Q: A glutamate sits between two glycines in a loop of this target, a DUF397 domain-containing protein from Streptomyces. How does the antibody Fv meet it?

Target: MHTFHWQMSSYCGEGESCVHVAATARAIHITESADPSGAILTTTPGAFSTLVQALKGEREVTVGRPTGIEVVLGEDNTVRIRAAATPGTAVTTDRPRWDTFVRGVRAGEFDHFLART

Starting Fv: VH: QVQLQQSGPRLVRPSQTLSLTCAISGDSVSSVNVWWSWIRQSPSRGLEWLGRTHYYNSENNKYAVSVESRITVNPDTSRNQFTLQLNSVTPEDTALYYCARAQQRQPRDSALYYWGQGTLVTVSS VL: QSALTQPASVSGSPGQSITISCTGTSSDIKDLDQLHWYQQHPDKAPKVLLYEVSKRASGVSSRFSGSKSGNTASLTISGLQAEDQADYHCQSFDSNNRRVFGGGTKLTVL

The two are predicted to dock like this:
């Protein structure tokens, strides 16, 4: 049993499969409840903050070492989420579930994960 | 510790509106991770989920088909509570009414872990 | 009629094992992996017993176990005790993500 306190977007209906985000003391965790692998991406608050700002259209790409979260859109509506530092671990979702997560981000629902930025 | 305390009438006449309140302690009705539901129970239908709300996203409110034309569920942050209004009641709406809280503690754990004490409502002349 | 069908009653003697079924249709129930079981004693609110078919809620005895096969979930109570006499409800989601409860099963001990 995971001890994380997961959050999904409120645009994702109760009982739906959705992208979930959790925080621990020094890390941000991302998973998707329909992903058959059960993968959990672990990343930093900084990387997550960069992703959130990019999804809101509020952040220019920072020039330097690529340490962020990558989101890869596949041809069959597959969406894979991974950290550039650990590309072997990917969370797999689909375009509709990804878009629902983006709506939640843009509505500010995940801003409390960014408290130290 | 989260606790849900219900209030409302025990007798409502046919055609009137049934209004119930669920006061929340140990949590906020505006919590991002939490859905608030109403459920009722009768000998003939057993447990029947009626509807749910989330403070920030009424787009995802859902109601049971059997009541969806007559029901409203609303949060109230000023009193940290949420309410049920069921219009145009009939004796078929006689039931024990519960409020409940769902919080997804892990993916797909959508069970209703917190329930109010229940309010028995009789609809009759 | 609920989209989740339970037997109205089951009975057993102390020490025996009993099983309560909960059967959905594939067209009415989204999937059975998100199915929960509640125990309800008289004059009390339901309490989560199992979640996600087979996972026990905190503090629930290992005498309670769950499984599924096809469109049927099962709650099994081993070593039946007098305090297990209660109503048992399954709950899942329909294809539009509304919560659906089974009709409930009254368990009588002895």
């Amino acid at each position: 049993m995971h001890t994380f306190h997961w959050q999904m977007s409120s645009y994702c209906g109760e009982g739906e499969s959705c992208v979930h985000v959790a925080a621990t003391a020094r890390a941000i965790h991302i998973t998707e409840s329909a992903d058959p692998s059960g993968a959990i991406l672990t990343t930093t608050p900084g990387a997550f903050s960069t992703l959130v700002q990019a999804l809101k259209g509020e952040r220019e790409v920072t020039v330097g070492r690529p340490t962020g979260i990558e989101v890869v859109l596949g041809e069959d509506n597959t969406v894979r989420i991974r950290a550039a530092a650990t590309p072997g671990t990917a969370v797999t979702t689909d375009r509709p579930r990804w878009d629902t997560f983006v709506r939640g981000v843009r509505a500010g629902e995940f801003d409390h994960f960014l408290a130290r930025t | 510790q989260v606790q849900l305390q219900q209030s409302g009438p025990r007798l409502v006449r046919p055609s009137q509106t049934l209004s119930l309140t669920c006061a929340i302690s140990g949590d906020s009705v505006s919590s991002v991770n939490v859905w608030w539901s109403w459920i009722r129970q009768s000998p003939s239908r057993g447990l029947e989920w009626l509807g749910r709300t989330h403070y920030y996203n009424s787009e995802n409110n859902k109601y049971a088909v059997s009541v969806e034309s007559r029901i409203t569920v609303n949060p109230d942050t000023s009193r940290n509570q949420f309410t049920l209004q069921l219009n145009s009641v009939t004796p078929e709406d006689t039931a024990l009414y519960y409020c409940a809280r769902a919080q997804q503690r892990q993916p797909r754990d959508s069970a209703l872990y917190y329930w109010g004490q229940g309010t028995l409502v009789t609809v009759s002349s | 009629q609920s989209a989740l069908t339970q037997p109205a009653s089951v009975s057993g003697s102390p020490g025996q094992s009993i099983t309560i079924s909960c059967t959905g249709t594939s067209s009415d129930i989204k999937d059975l992996d998100q199915l929960h079981w509640y125990q309800q004693h008289p004059d009390k609110a339901p309490k989560v017993l199992l979640y996600e078919v087979s996972k026990r809620a905190s503090g629930v005895s290992s005498r309670f176990s769950g499984s599924k096969s096809g469109n049927t979930a099962s709650l099994t109570i081993s070593g039946l005790q007098a305090e297990d006499q209660a109503d048992y409800h399954c709950q899942s989601f329909d294809s539009n993500n509304r919560r659906v409860f089974g009709g409930g099963t009254k368990l009588t001990v002895l």

A: That is Glu14, which forms salt bridges with H:Arg52 and L:Arg99. H: and L: mark the heavy and light chains, each numbered sequentially; unprefixed residues are the target's. All structures and outcomes here are computed, not measured.

Q: L:Gln34 in CDR-L1 rests on Gly15 and hydrogen-bonds to its backbone. After L:p.Gln34Thr, does predicted binding go down?

A: No, it stays about level, and the starting design is kept. Threonine makes no lasting contact, so that bond seems dispensable.

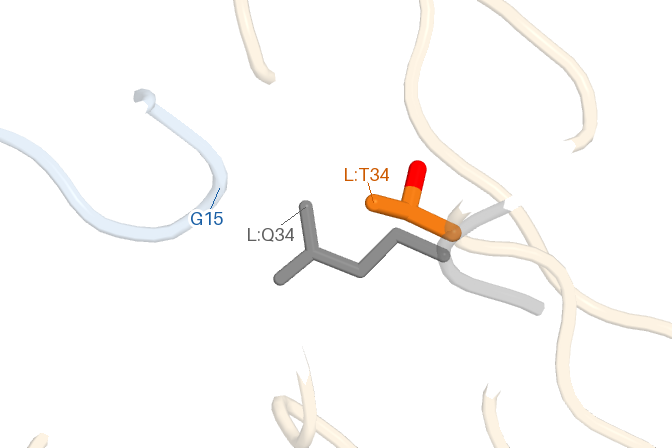
L:p.Gln34Thr beside Gly15, with the old side chain gray, the new one orange and target residues blue. Here and below, any dashes link polar atoms that lie close in one sampled model; a bond that most other predictions lack is treated as absent in the text.

Q: H:Asn33 in CDR-H1 grazes Trp6, Gln7 and Met8, while H:Arg52 in CDR-H2 holds Glu14 by side chain and backbone. Is H:p.Asn33Leu/H:p.Arg52Tyr better, worse or a tie?

A: Predicted worse, with no reliable placement on the target. Losing the salt bridge is a plausible cause, but this trial cannot separate the two changes.

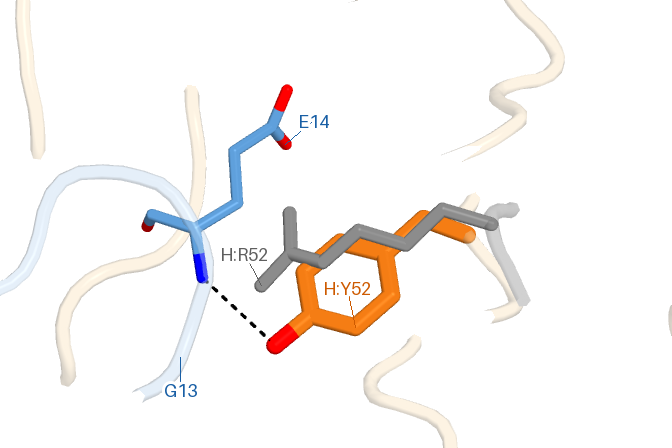
H:p.Arg52Tyr with Gly13 and Glu14.

Q: H:Arg108 in CDR-H3 lies against Ser33. Is binding preserved with H:p.Arg108Ile?

A: No, it is predicted to fall, and the pose is uncertain. Branched, nonpolar isoleucine may lack the reach and polarity this spot needs.

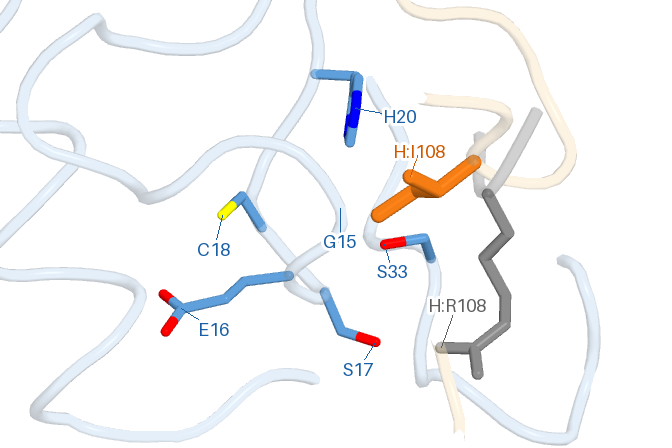
H:p.Arg108Ile near Glu16, His20 and Ser33.

Q: H:p.Arg52Asp alters only the CDR-H2 arginine paired with Glu14. Does binding drop?

A: Yes, the predicted drop is large. No dependable pose emerges, but aspartate would likely repel Glu14. Both replacements tried here remove the positive charge, which suggests it matters.

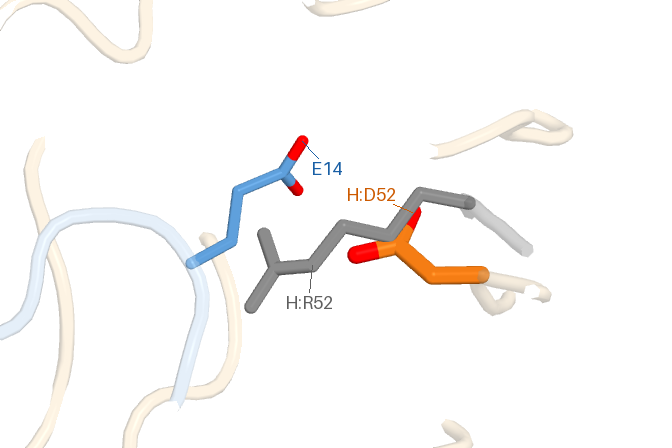
H:p.Arg52Asp beside Glu14.

Q: H:Gln104 in CDR-H3 leans on Met8. How does H:p.Gln104Arg rate?

A: Better in the prediction, making it the best design so far. Arginine keeps the Met8 contact and hydrogen-bonds to the Glu16 backbone, while H:Trp35 also reaches Met8. A long, positive hydrogen-bond donor probably suits this acidic loop.

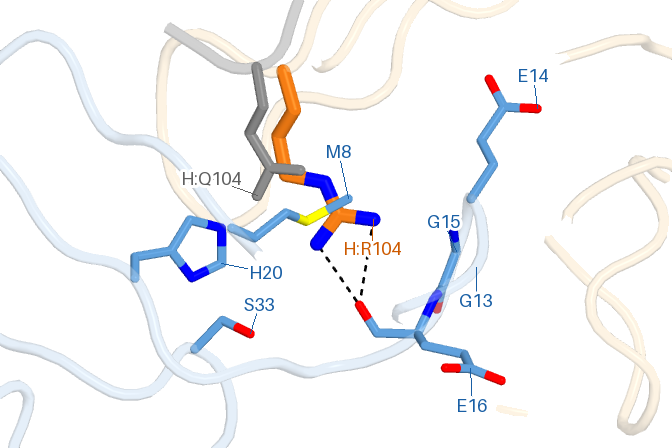
H:p.Gln104Arg among Met8, Gly13, Glu14 and Glu16.

Q: H:Trp35 in CDR-H1 touches Met8 and Glu14, and L:Lys30 in CDR-L1 bonds to the Gly15 backbone. Does binding survive H:p.Trp35Phe/L:p.Lys30Gly?

A: Yes, it is essentially preserved in the model, though the pair is not adopted. Phenylalanine retains only Glu14, glycine makes no stable contact, and L:Gln34 loses its Gly15 bond. L:Asn97 trades a bond to Glu16 for contact with Gly13 and a bond to the Glu14 backbone, perhaps compensating.

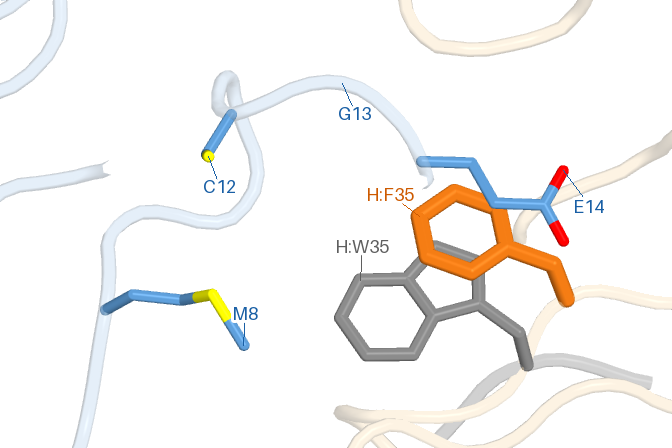
H:p.Trp35Phe with Met8 and Glu14.

Q: In the best design so far, L:Asn97 in CDR-L3 touches and hydrogen-bonds to Glu16. Does L:p.Asn97Asp weaken binding?

A: No, predicted binding goes up instead, and the change is kept. Aspartate nestles against Gly13 and Gly15 and bonds to the backbone of Glu14 and Gly15. Backbone NH groups make good partners for a carboxylate, which apparently outweighs the like charge of nearby Glu16 and a lost contact between H:His54 and Ser10.

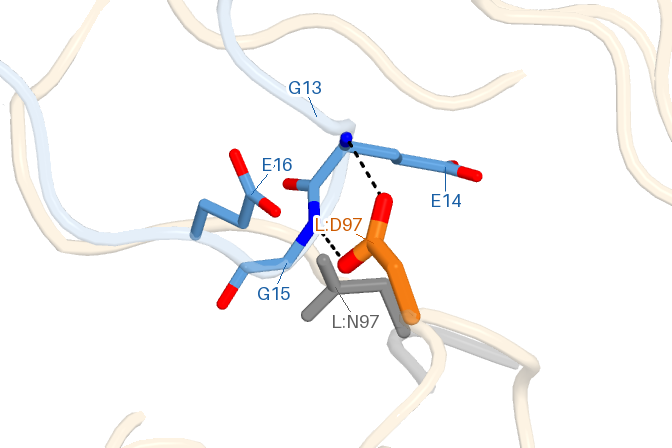
L:p.Asn97Asp along the loop from Gly13 to Glu16.

Q: L:p.Asp97Glu lengthens that backbone-binding side chain. Better, worse or a tie?

A: Worse, as computed. Glutamate touches Gly13 and Glu16 but loses the backbone bonds while staying near Glu16's charge. The extra carbon probably spoils the geometry, and new H:Asn33 contacts with Gln7 and Met8 do not make up for it.

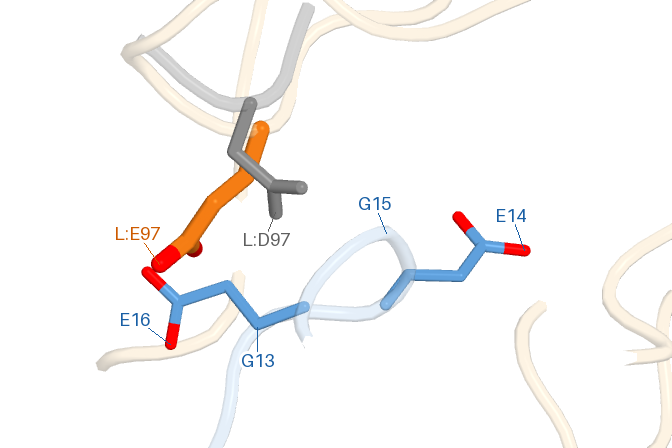
L:p.Asp97Glu with Gly13, Glu14, Gly15 and Glu16.

Q: In CDR-H3, H:Ala102 skims Glu14, and H:Pro107 sits against Trp6, His20 and Ser33. Is binding retained with H:p.Ala102Ser/H:p.Pro107Leu?

A: No, it is predicted to fall sharply, without a trustworthy pose. Proline's compact ring may both fit that patch and shape the CDR, though neither change is tested alone.

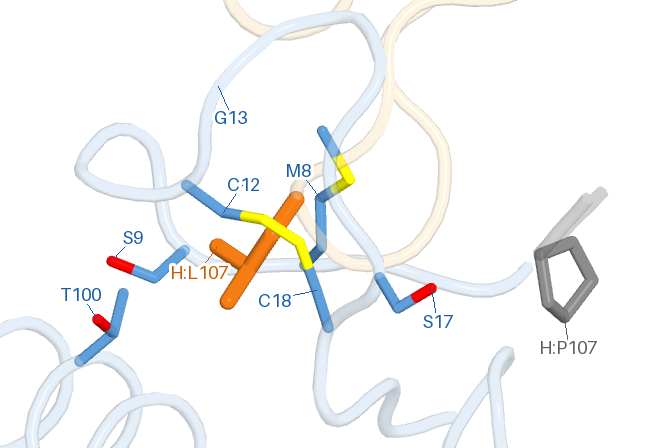
H:p.Pro107Leu laid onto the earlier design's pose, with Met8, Cys12 and Cys18.

Q: H:Trp35 covers Met8 and Glu14, while H:Tyr56 in CDR-H2 brushes Ser10 and Glu109. Does binding decline after H:p.Trp35His/H:p.Tyr56Asn?

A: Yes, steeply in the prediction, and the new contacts are unclear. Since phenylalanine appears tolerated at H:35, histidine may be too small or polar, but the asparagine could also contribute.

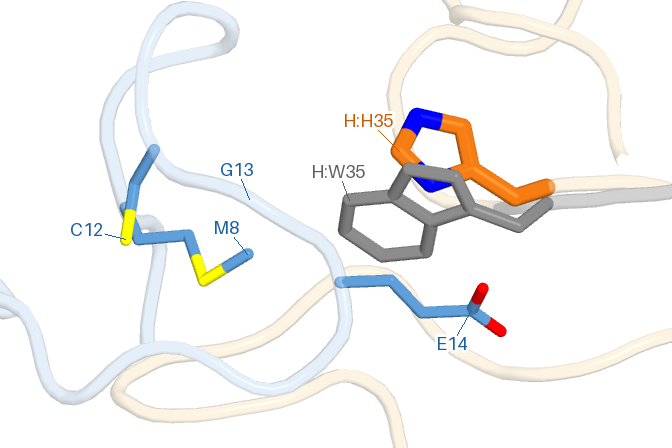
H:p.Trp35His overlaid on the earlier design's pose, beside Met8 and Glu14.

Q: L:Arg99 in CDR-L3 supplies the other salt bridge to Glu14. Where does L:p.Arg99Gln rank?

A: It is predicted to be far worse, with no convincing pose. Neutral glutamine cannot form a salt bridge, so Glu14 seems to need both arginines.

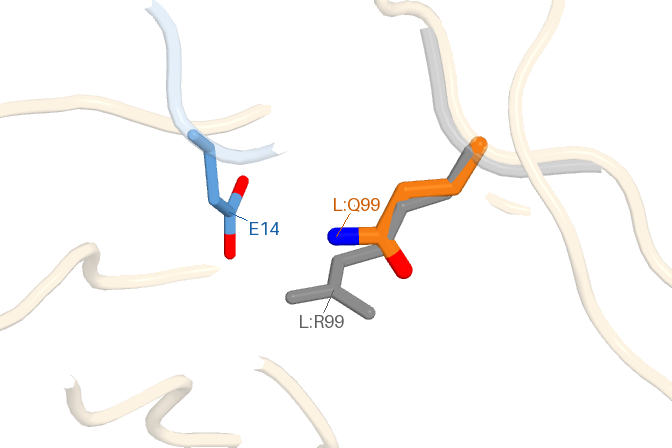
L:p.Arg99Gln placed on the earlier design's pose, next to Glu14.

Q: H:Tyr56 only just reaches Ser10 and Glu109, as H:Ser110 in CDR-H3 does Glu14. Is binding preserved with H:p.Tyr56Arg/H:p.Ser110Thr?

A: Preserved and improved, by prediction, so both carry forward. Arginine merely grazes Ser10, and threonine Glu14. Elsewhere, H:Asn33 settles onto Gln7 and Met8 and bonds to the Met8 backbone, while H:Glu59 leaves Tyr11. The benefit may be indirect and cannot be assigned to either change.

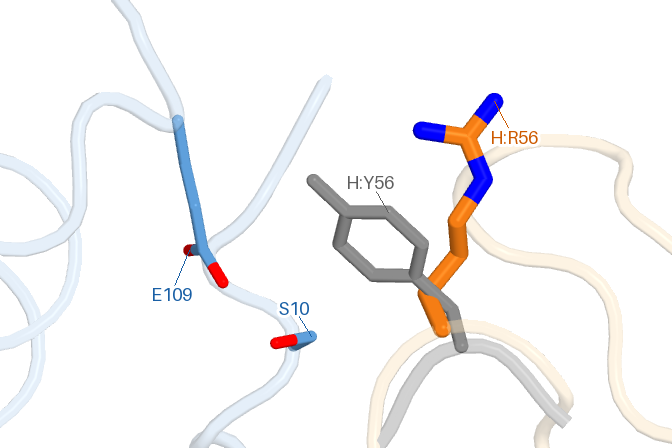
H:p.Tyr56Arg with Ser10 and Glu109.

Q: H:Arg105 in CDR-H3 lightly touches Phe4 and Trp6. Does H:p.Arg105Thr lower binding?

A: No, modelled binding is about level, and arginine stays. Threonine makes the same faint contacts, suggesting this side chain contributes little.

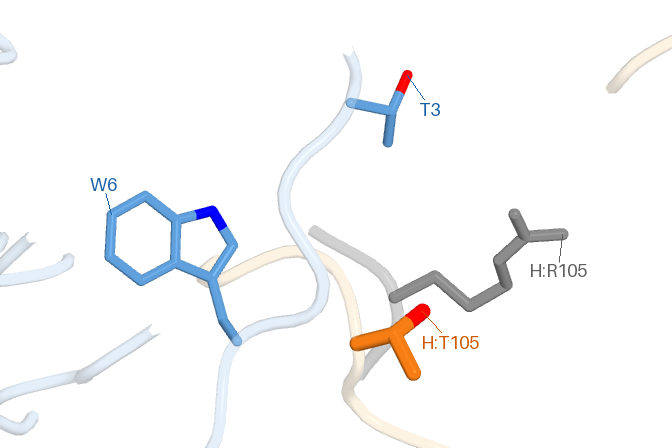
H:p.Arg105Thr near Thr3 and Trp6.

Q: H:Asn60 in CDR-H2 bonds to the backbone of Ser10 and Cys12. Is H:p.Asn60Thr a gain, a loss or a tie?

A: A predicted loss. Threonine touches Tyr11 and Gly13 but makes neither bond, probably because it lacks the amide's reach. H:Asn33 also gains a bond to the Trp6 backbone but loses its packing against Met8.

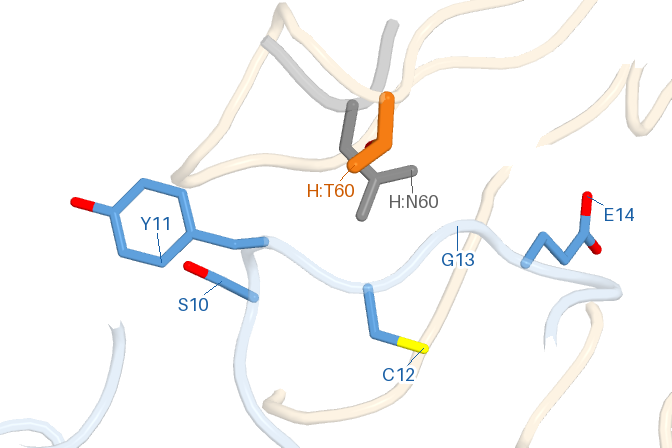
H:p.Asn60Thr along the stretch from Ser10 to Glu14.

Q: Nearby, H:Asn57 bonds to both backbone and side chain of Ser10 and rests on Ser10 and Tyr11. Does binding hold with H:p.Asn57Glu?

A: No, it is expected to be much weaker, and the pose is unresolved. Glutamate is longer, charged and unable to donate side-chain hydrogen bonds; any of these could hurt.

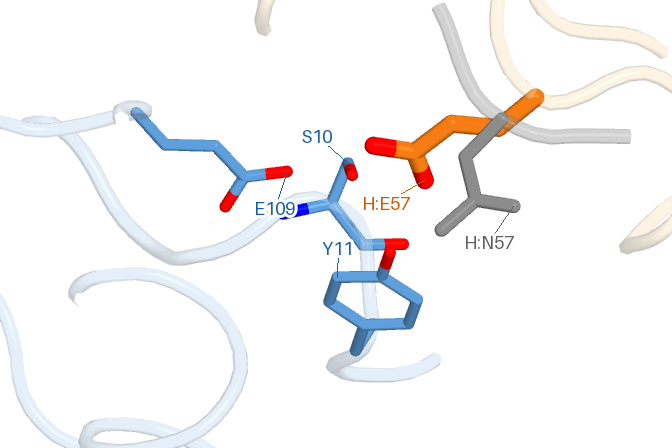
H:p.Asn57Glu laid onto the earlier design's pose, with Ser10, Tyr11 and Glu109.

Q: And if H:p.Asn57Val replaces that same Ser10 partner, does binding go down?

A: Yes, predicted binding falls. Valine still touches Ser10 and Tyr11 but forms neither bond, and H:Asn33 loses its hold on Met8. Both trials point to a need for a short amide here.

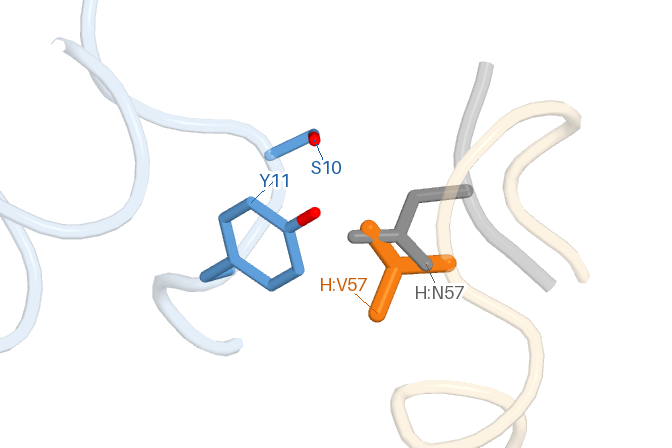
H:p.Asn57Val beside Ser10 and Tyr11.

Q: H:His54 in CDR-H2 hardly meets Ser10, and H:Gln106 in CDR-H3 has no consistent contact. How would you label H:p.His54Leu/H:p.Gln106Ser?

A: Better, as predicted, and both are kept. Leucine sits against Ser10, and serine brushes Trp6. A closer fit may explain the gain, though each change's share is unknown.

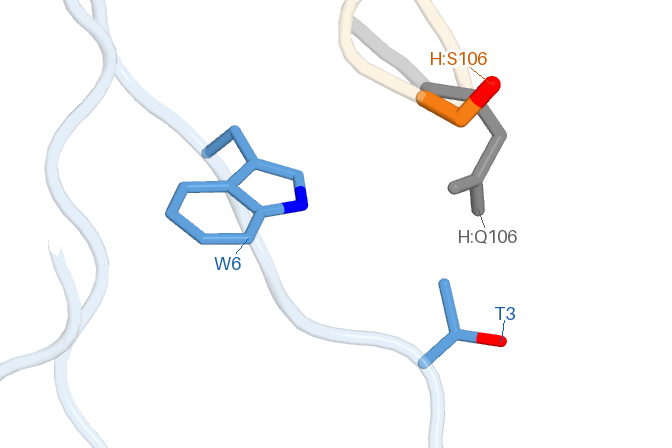
H:p.Gln106Ser with Thr3 and Trp6.

Q: Which design is best overall?

A: The one combining H:p.His54Leu/H:p.Tyr56Arg/H:p.Gln104Arg/H:p.Gln106Ser/H:p.Ser110Thr/L:p.Asn97Asp. It is predicted to bind far better than the start, with a confidently modelled interface.

Its sequence: VH: QVQLQQSGPRLVRPSQTLSLTCAISGDSVSSVNVWWSWIRQSPSRGLEWLGRTLYRNSENNKYAVSVESRITVNPDTSRNQFTLQLNSVTPEDTALYYCARAQRRSPRDTALYYWGQGTLVTVSS VL: QSALTQPASVSGSPGQSITISCTGTSSDIKDLDQLHWYQQHPDKAPKVLLYEVSKRASGVSSRFSGSKSGNTASLTISGLQAEDQADYHCQSFDSNDRRVFGGGTKLTVL

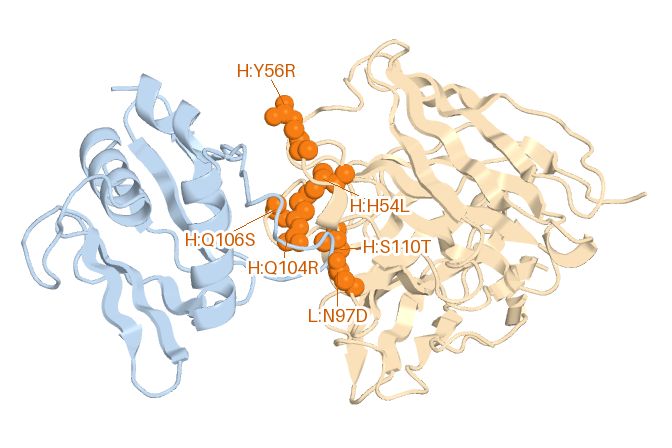
The whole final complex, target pale blue and binder pale orange, with side chains that differ from the start as orange spheres.

Q: What does this target want from a binder?

A: The predictions favor arginines at H:52 and L:99 pairing with Glu14, and a large aromatic ring beside them at H:35. They also favor side chains that hydrogen-bond to the loop's backbone: arginine at H:104 and aspartate at L:97 for Gly13 through Glu16, and asparagines at H:57 and H:60 for the stretch from Ser10 to Cys12. H:Arg108 against Ser33 is worth keeping, as probably is H:Pro107 against Trp6 and His20. L:30, L:34 and H:105 look more forgiving.

They argue against removing or reversing the positive charges around Glu14, lengthening the aspartate, or trading those asparagines for side chains that touch the loop without bonding to it.